Designing an antibody Fv against a RidA family protein

The target was a RidA family protein from Streptosporangiaceae, and the binder was an antibody Fv of 223 residues.

Target sequence: MPEGRISSGGPWEDRYGYARAVVAGPHVLVSGCTATVGGEVQHVGDAYRQTLTAFSIALDAVEKAGTTRADVVRTRMFVVNADDFDAVGKAHGEIFGDVRPACTSVQIAGLVDRRMLVEVEVEAYRAASGGGG

Starting Fv: VH: EVQLQESGAELMKPGASVKISCKATGYTFTSKVIEWIKQRPGHSLEWIGEINLKKGEAYYNEKVKGKVTFTADASSNTAYMQLSSLTSEDSAVYYCARRDRAHLYWGQGTTLTVSS VL: DIELTQSPATLSVTPGDSVSLSCRASQSVFRFLHWYQQKSHESPRLLIKYASTRESGIPSRFSGSGSGTDFTLSINSVETEDFGVYFCQQDFVQPETFGGGTKLDIK

Predicted starting complex, target first:
């Protein structure tokens, strides 16, 4: 695996050629996450809980890359049902309300499994420390 | 405000089947899922599985595969759990629950006693 | 399945004592760990959600801490109505699982 790649150990990463996260200079780029653990979609029918789970998986990668939730500067939510925007937004606000990242939320036609209601992306930025880093 | 009303206590013989109901009333649903949870006397709570009230799609704990069947009637906001081939191990209180974010709204429980 | 191990199994205290109850997960559940109180012949009652957030209406003597695999429920100055069984629950991964419980008894 190239330098600066973080694996989540999933079999599809090797098959389709992607990493859970990529460190590129000050940027941490996390691949899309759904509420899927051990190959099974969690919290079927509950977009609020799926959003919490998906972001927890993404934030685990942010931590493994040497950054924190406070370093997140961009979030994206891909929402299958328009009726779920409020639930997804509320979950986002509970996680990032004190961080205030640039956020995009859009409706999409669907995800690879019909039980998936939302997919999320996270980008973190490790700014030079205030002392001259 | 959500209320969940379960059917009454059941006394059953080994080998029989029983169907427990859970009716949801007085609410604004943020989730369309009813969860089922078992508690044997002196034991912890065990998640049995869940059913989507609108779609009728069910997901079961692997430990109860073949024992339990969930159904639902979306028009009456009622979920059902059928247990088959009853044994004394099935004697327990069975709860239904609905989730609003982190908070589970629990039914009062249905006591099932299986005695020879 | 994620196993939750609670300790101690039974804790006998005098009203006014402060106690801590432990819950350990077999793998990380992040902050998706919740605490319930169950009194005899009652449904469980949510006390603490997401490891540390007290549910509305729960007295401030209850607090939760921890993340990942190790979690603690603390009760400052136990009152007589606090006696009962306490369960931790994770809902990060299905099947949702519960700890074996800690019984809080009056001594």
């Amino acid at each position: 695996m190239p330098e600066g790649r973080i694996s989540s150990g999933g079999p599809w990463e090797d098959r389709y050629g992607y990493a859970r996260a990529v460190v590129a200079g000050p940027h941490v780029l996390v691949s899309g996450c759904t509420a899927t653990v051990g190959g099974e979609v969690q919290h079927v029918g509950d977009a609020y809980r799926q959003t919490l789970t998906a972001f927890s998986i993404a934030l685990d990668a942010v931590e493994k890359a040497g950054t924190t939730r406070a370093d997140v500067v961009r979030t994206r939510m891909f929402v299958v049902n328009a009726d779920d925007f409020d639930a997804v937004g509320k979950a986002h606000g509970e996680i990032f309300g004190d961080v205030r990242p640039a956020c995009t939320s859009v409706q999409i036609a669907g995800l690879v499994d019909r039980r998936m209601l939302v997919e999320v992306e996270v980008e973190a930025y490790r700014a030079a420390s205030g002392g001259g880093g | 405000e959500v209320q969940l009303q379960e059917s009454g206590a059941e006394l059953m013989k080994p080998g029989a089947s029983v169907k427990i109901s859970c009716k949801a009333t007085g609410y604004t649903f943020t989730s369309k899922v009813i969860e089922w949870i078992k508690q044997r006397p002196g034991h912890s709570l065990e998640w049995i599985g869940e059913i989507n009230l609108k779609k009728g799609e069910a997901y079961y704990n692997e430990k109860v595969k073949g024992k339990v069947t969930f159904t639902a009637d979306a028009s009456s906001n009622t979920a059902y759990m059928q247990l088959s081939s009853l044994t004394s191990e099935d004697s327990a209180v069975y709860y239904c629950a609905r989730r609003d974010r982190a908070h589970l709204y629990w039914g009062q429980g249905t006591t099932l006693t299986v005695s020879s | 399945d994620i196993e939750l191990t609670q300790s101690p199994a039974t804790l006998s205290v005098t009203p006014g004592d402060s106690v801590s109850l432990s819950c350990r997960a077999s793998q990380s559940v992040f902050r998706f760990l919740h605490w319930y109180q169950q009194k005899s012949h009652e449904s469980p009652r949510l006390l603490i959600k997401y490891a540390s957030t007290r549910e509305s209406g729960i007295p401030s003597r209850f607090s939760g801490s921890g993340s990942g695999t190790d979690f603690t429920l603390s009760i400052n100055s136990v009152e007589t109505e606090d006696f009962g069984v306490y369960f931790c629950q994770q809902d990060f991964v299905q099947p949702e699982t519960f700890g074996g419980g800690t019984k809080l008894d009056i001594k």

The site combined a loop stretch, including V37 and Q42 to D46, with a helical surface bearing Y48, R49, L52, T53, S56, I57 and D60. D84 and K90 lay in helix further along the chain. Binder residues are prefixed H: (heavy) or L: (light), target residues have no prefix, and numbering runs sequentially along each chain rather than by an antibody scheme.

All structures and binding effects here were computed, and only experiments could confirm them. Each mutant was compared with the parent, meaning the best design up to that point.

1. H:V33T/L:F30L was predicted to improve binding. In CDR-L1, the leucine kept the phenylalanine's contacts with S56 and D60 and added I57, which L:F92 now reached too. A branched aliphatic side chain may fit this helix better than a flat ring, though H:V33T, with no steady contact before or after, could also have contributed. L:Y50 lost its packing on L52 and L:D91 its salt bridge to R49, but the mutant became the parent.

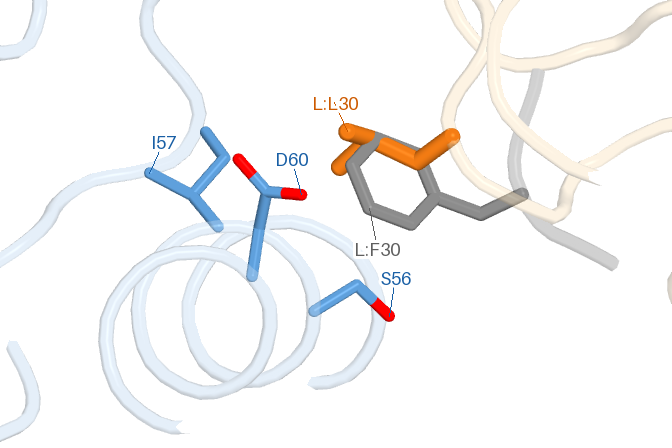
L:F30L beside S56, I57 and D60, with the old side chain in gray, the new one in orange and target residues in blue. Dashes in these pictures mark polar contacts in a single prediction; the description keeps to bonds found in a majority of the models.

2. H:R101T/L:Y50I was far less likely to bind, by the model. In the parent, H:R101 in CDR-H3 only grazed Y48, K90 and E94, as L:Y50 in CDR-L2 did L52. The mutant could not be placed reliably on the target, and the loss of such light contacts does not explain so large a drop.

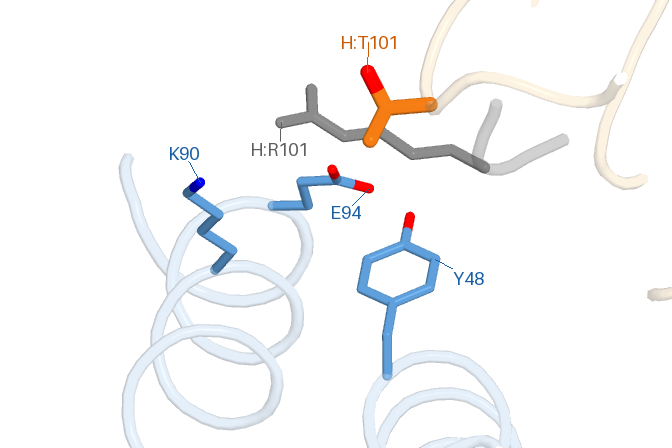
H:R101T near Y48, K90 and E94, with the mutant laid onto the parent's pose.

3. L:L30I/L:Y50F/L:E96Q was expected to reduce affinity sharply. Again, no dependable binding geometry emerged. The first two changes looked conservative, while the third neutralized a CDR-L3 glutamate that had formed a salt bridge with R49. That lost charge is a plausible cause, but it was not tested alone.

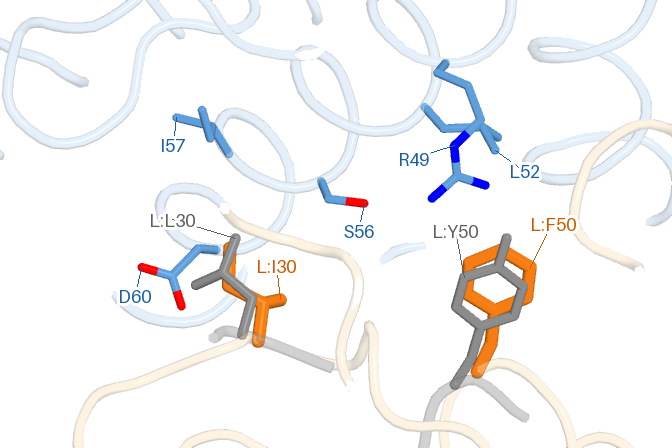
L:L30I and L:Y50F with R49, L52, S56, I57 and D60.

4. With H:R101Y/H:A102S/H:H103D, binding was predicted to improve. Where the arginine had made only glancing contacts, the tyrosine packed against Y48, A87 and K90, perhaps helped by removing a positive charge near that lysine. H:S102 brushed Y48, while position 103 stayed out of steady contact. The L:Y50 and L:D91 contacts lost earlier returned, although H:E50 gave up a salt bridge to R49. All three CDR-H3 changes were carried forward together.

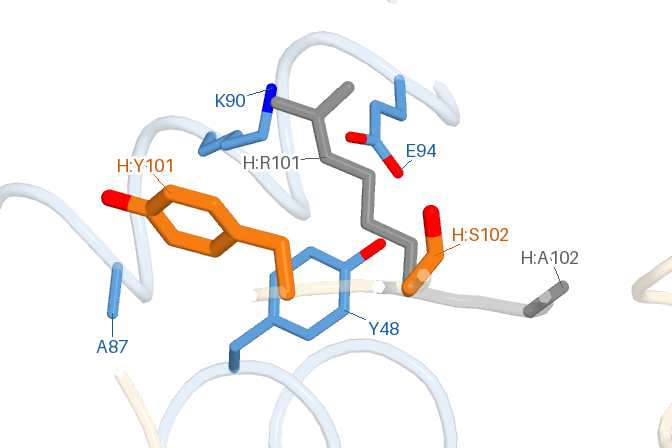
H:R101Y and H:A102S with Y48, A87, K90 and E94.

5. The model rated H:Y59W/L:V93W much less likely to bind. The tryptophans, in CDR-H2 and CDR-L3, lay against the same residues as their predecessors, V44 and V37 respectively. The extra bulk may have been awkward beside this loop, but the contacts themselves gave no explanation.

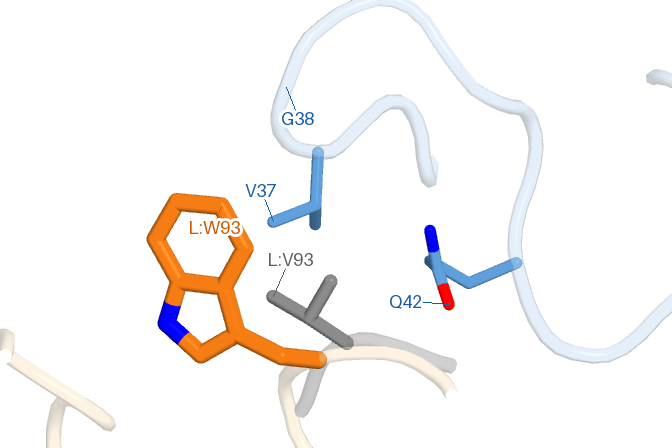
L:V93W next to V37, G38 and Q42.

6. L:E55V left predicted binding about the same. Neither glutamate nor valine at this CDR-L2 position touched the target consistently, which fits the indifference to losing a charge. The parent was retained.

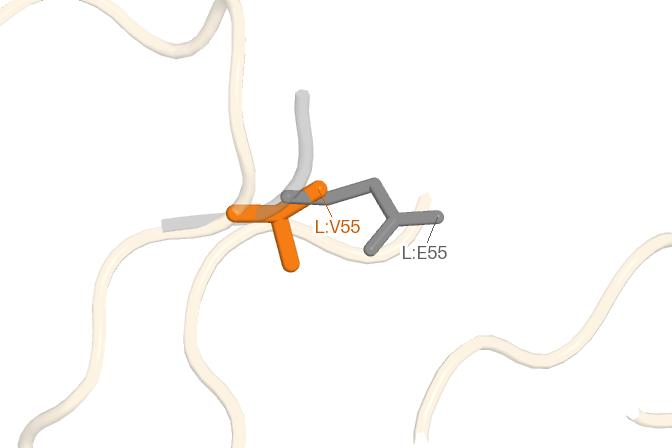
L:E55V, with no target residue close enough to draw.

7. H:Y101T/L:F32L was expected to have little effect on affinity. The threonine traded the tyrosine's packing for a backbone hydrogen bond to Y48, and the CDR-L1 leucine held only S56, where phenylalanine had also covered L52 and T53. New polar contacts may have compensated: salt bridges from H:E50 to R49 and L:K49 to E94, and a hydrogen bond from H:N52 to the G45 backbone. The parent stayed, but threonine at H:101 was evidently tolerable in this setting.

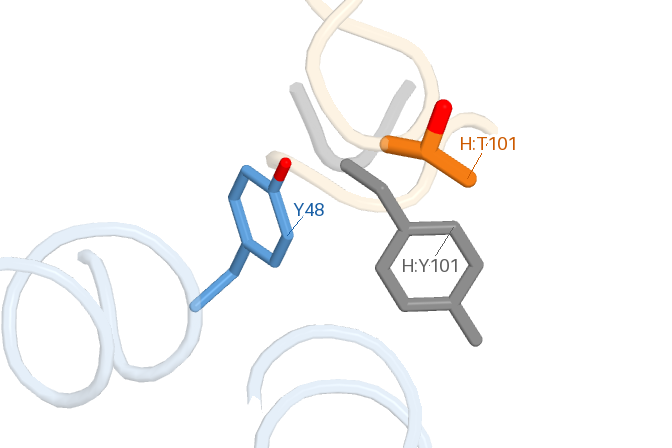
H:Y101T beside Y48, with the parent laid onto the mutant's pose.

8. H:A58I was expected to enhance affinity. Neither side chain made steady contact with the target, yet the neighbors in CDR-H2 gained some. H:E50 paired with R49, H:N52 hydrogen-bonded to the G45 backbone, and H:K55 packed on G45. The isoleucine probably acted indirectly, by settling the loop into a useful shape. This mutant became the parent.

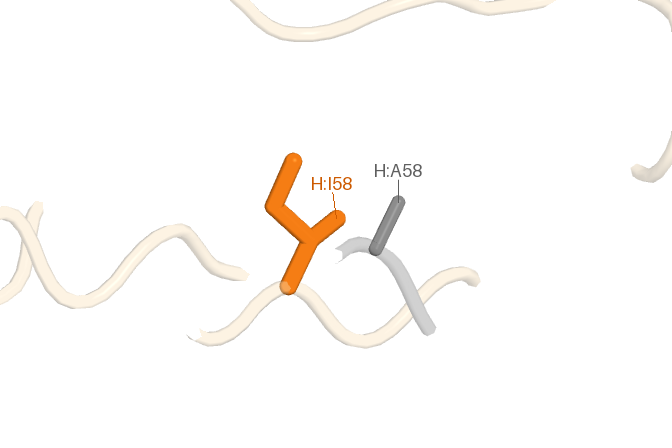
H:A58I, with no target residue within drawing range.

9. H:K55W/H:R99Y/L:V93L was predicted to impair binding. H:K55 had rested on G45 and formed a salt bridge with D84, whereas tryptophan merely skimmed V44 and R114. H:Y99 still packed on R49, and L:L93 on V37. CDR-H1 picked up contacts along V44 to D46, but the H:E50 bridge to R49 disappeared, as did hydrogen bonds from H:N52 to G45 and L:D91 to H43. Those polar losses may have outweighed the gains.

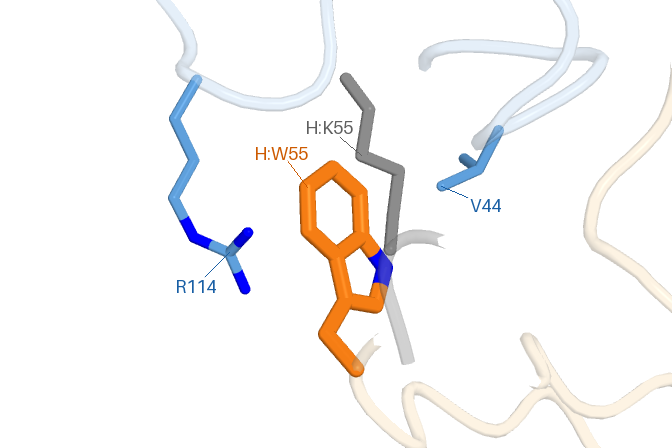
H:K55W near V44 and R114, with the parent laid onto the mutant's pose.

10. By the model, H:R99N was less likely to bind. The CDR-H3 arginine had packed against R49 despite their like charges, so removing its charge might have seemed helpful. The shorter asparagine hardly reached R49, however, and a new hydrogen bond from H:T33 to D46 apparently did not make up for it.

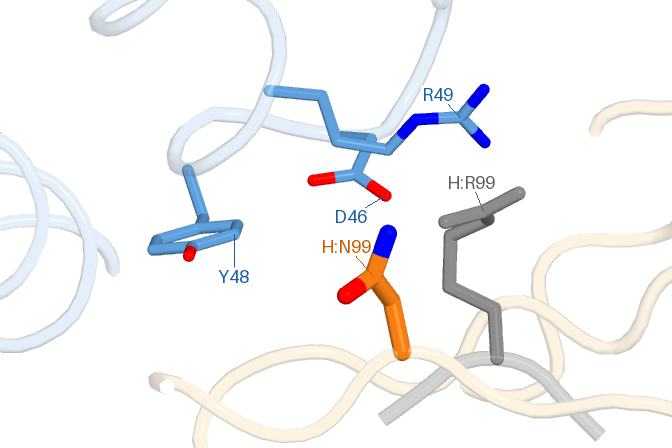
H:R99N with D46, Y48 and R49.

11. Affinity was expected to fall with H:R99K/L:F92W. Lysine preserved both the charge and the packing at R49, and the tryptophan added S56 to the phenylalanine's contacts with V37, T53 and I57. H:Y101 and L:Q94 also gained contacts, with R49 and H43 respectively. However, H:E35 and H:E50 both lost their salt bridges to R49, and L:L30 slipped off I57. The broken bridges are a likely cost, though either change could have caused them.

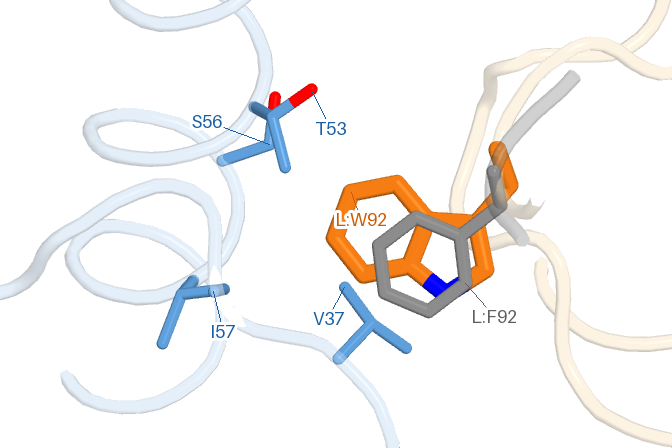
L:F92W against V37, T53, S56 and I57.

12. H:R99W was predicted to impair binding severely. For all its size, the tryptophan scarcely met R49, and H:Y101 came off Y48. Meanwhile H:T30 reached Y48 and K90, and H:S31 hydrogen-bonded to D46, suggesting that the rigid ring had shifted how the heavy chain sat.

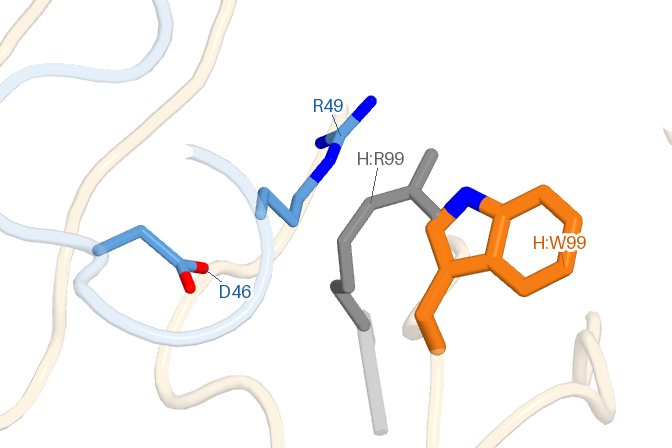
H:R99W beside D46 and R49.

13. H:R99P also lowered the modelled likelihood of binding. Proline still packed on R49 and removed the like-charge pairing, so contact with R49 was not sufficient. The arginine's long side chain and flat, charged tip may suit the acidic residues gathered around R49, and proline may also have constrained CDR-H3.

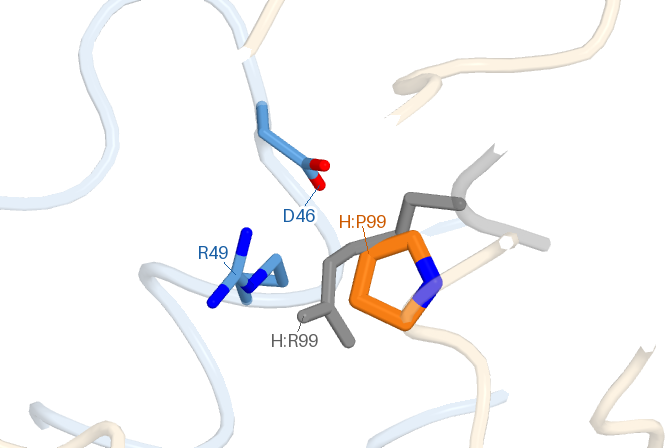
H:R99P beside D46 and R49.

14. H:N52D was expected to reduce affinity. The asparagine's hydrogen bond to the G45 backbone gave way to a faint contact, H:K55 left G45, and L:Q94 lost its hydrogen bond to the H43 backbone. Aspartate has nearly the same shape but lacks the amide's hydrogen-bond donor, and it may have been unwelcome near D46.

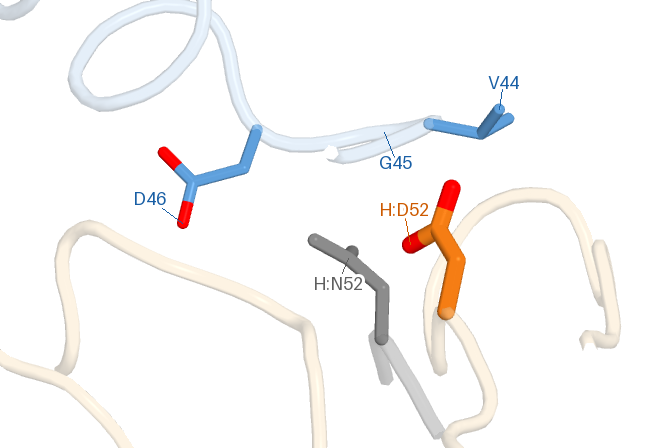
H:N52D with V44, G45 and D46.

15. For H:N52K/H:K55H/L:Y50K, the model predicted impaired binding. H:K52 lay against G45 and D46 without the asparagine's hydrogen bond, so the opposite charge did not restore it. H:H55 lost the lysine's hold on G45 and D84, and L:K50 left L52 to graze E94. Contacts from H:E57 to V44 and L:Q94 to H43 went too, suggesting a looser grip on the target loop.

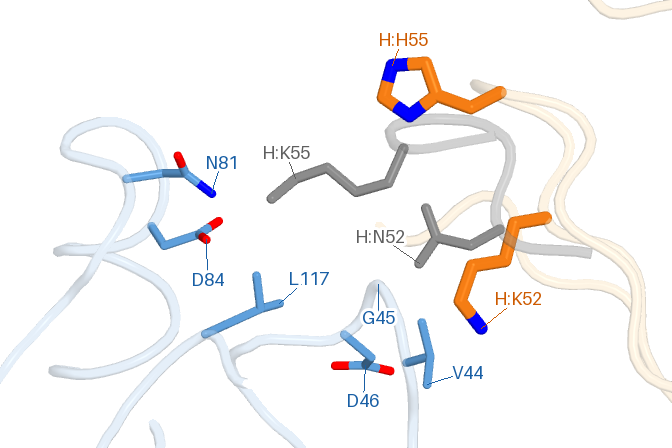
H:N52K and H:K55H with V44, G45, D46, N81, D84 and L117.

16. L:F32N/L:F92Y was less likely to bind, by the model. The asparagine replaced packing on T53 and S56 with hydrogen bonds to both, while the tyrosine kept the contacts with V37, T53 and I57. L:Y50 gained a hydrogen bond to the L52 backbone, and L:D91 packed on H43. The new bonds may not have repaid the cost of burying polar groups and losing a ring.

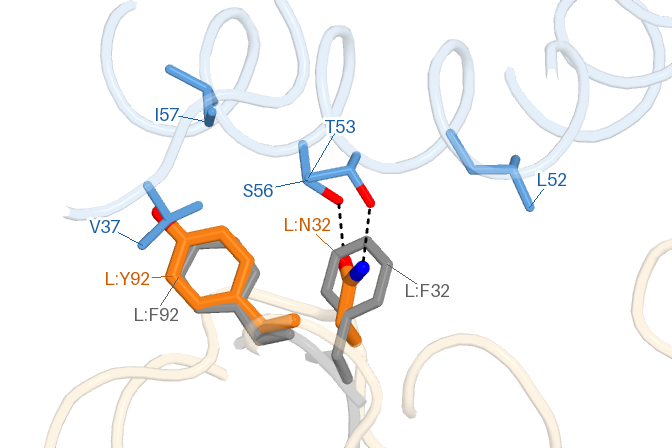
L:F32N and L:F92Y with V37, L52, T53, S56 and I57.

The best design overall was mutant 8, carrying H:V33T/H:A58I/H:R101Y/H:A102S/H:H103D/L:F30L. It was predicted to bind far better than the starting Fv, with a confidently modelled interface.

Final Fv: VH: EVQLQESGAELMKPGASVKISCKATGYTFTSKTIEWIKQRPGHSLEWIGEINLKKGEIYYNEKVKGKVTFTADASSNTAYMQLSSLTSEDSAVYYCARRDYSDLYWGQGTTLTVSS VL: DIELTQSPATLSVTPGDSVSLSCRASQSVLRFLHWYQQKSHESPRLLIKYASTRESGIPSRFSGSGSGTDFTLSINSVETEDFGVYFCQQDFVQPETFGGGTKLDIK

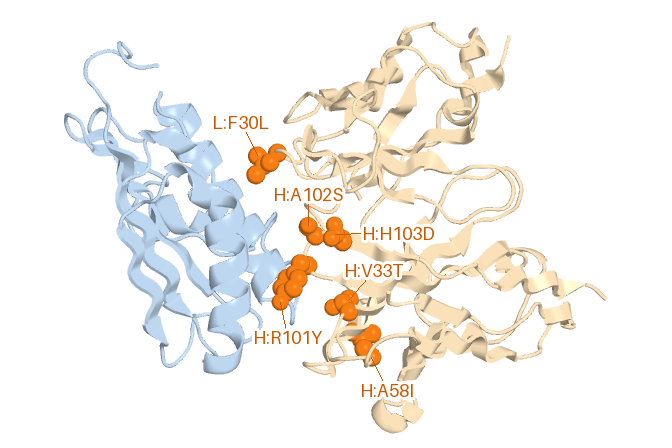
The final complex, with the target in pale blue, the binder in pale orange and side chains that differ from the start as orange spheres.

The predictions favored a binder that surrounded R49 with acidic side chains, at H:E35, H:E50, L:D91 and L:E96, while keeping arginine at H:99. Along the Q42 to G45 loop, they favored hydrogen bonds from H:N52, L:D91 and L:Q94, with H:K55 reaching D84 and H:I58 apparently supporting CDR-H2. On the helix from L52 to D60, they favored hydrophobic and aromatic packing by L:L30, L:F32, L:Y50 and L:F92. Tyrosine at H:101 covered Y48 and K90, though it was not essential.

The predictions argued against replacing H:R99 or putting a charge at H:52. Mutants that added tryptophan at the interface, replaced L:Y50, neutralized L:E96 or made L:32 polar also fared worse, although most of those changes were tested only in combination.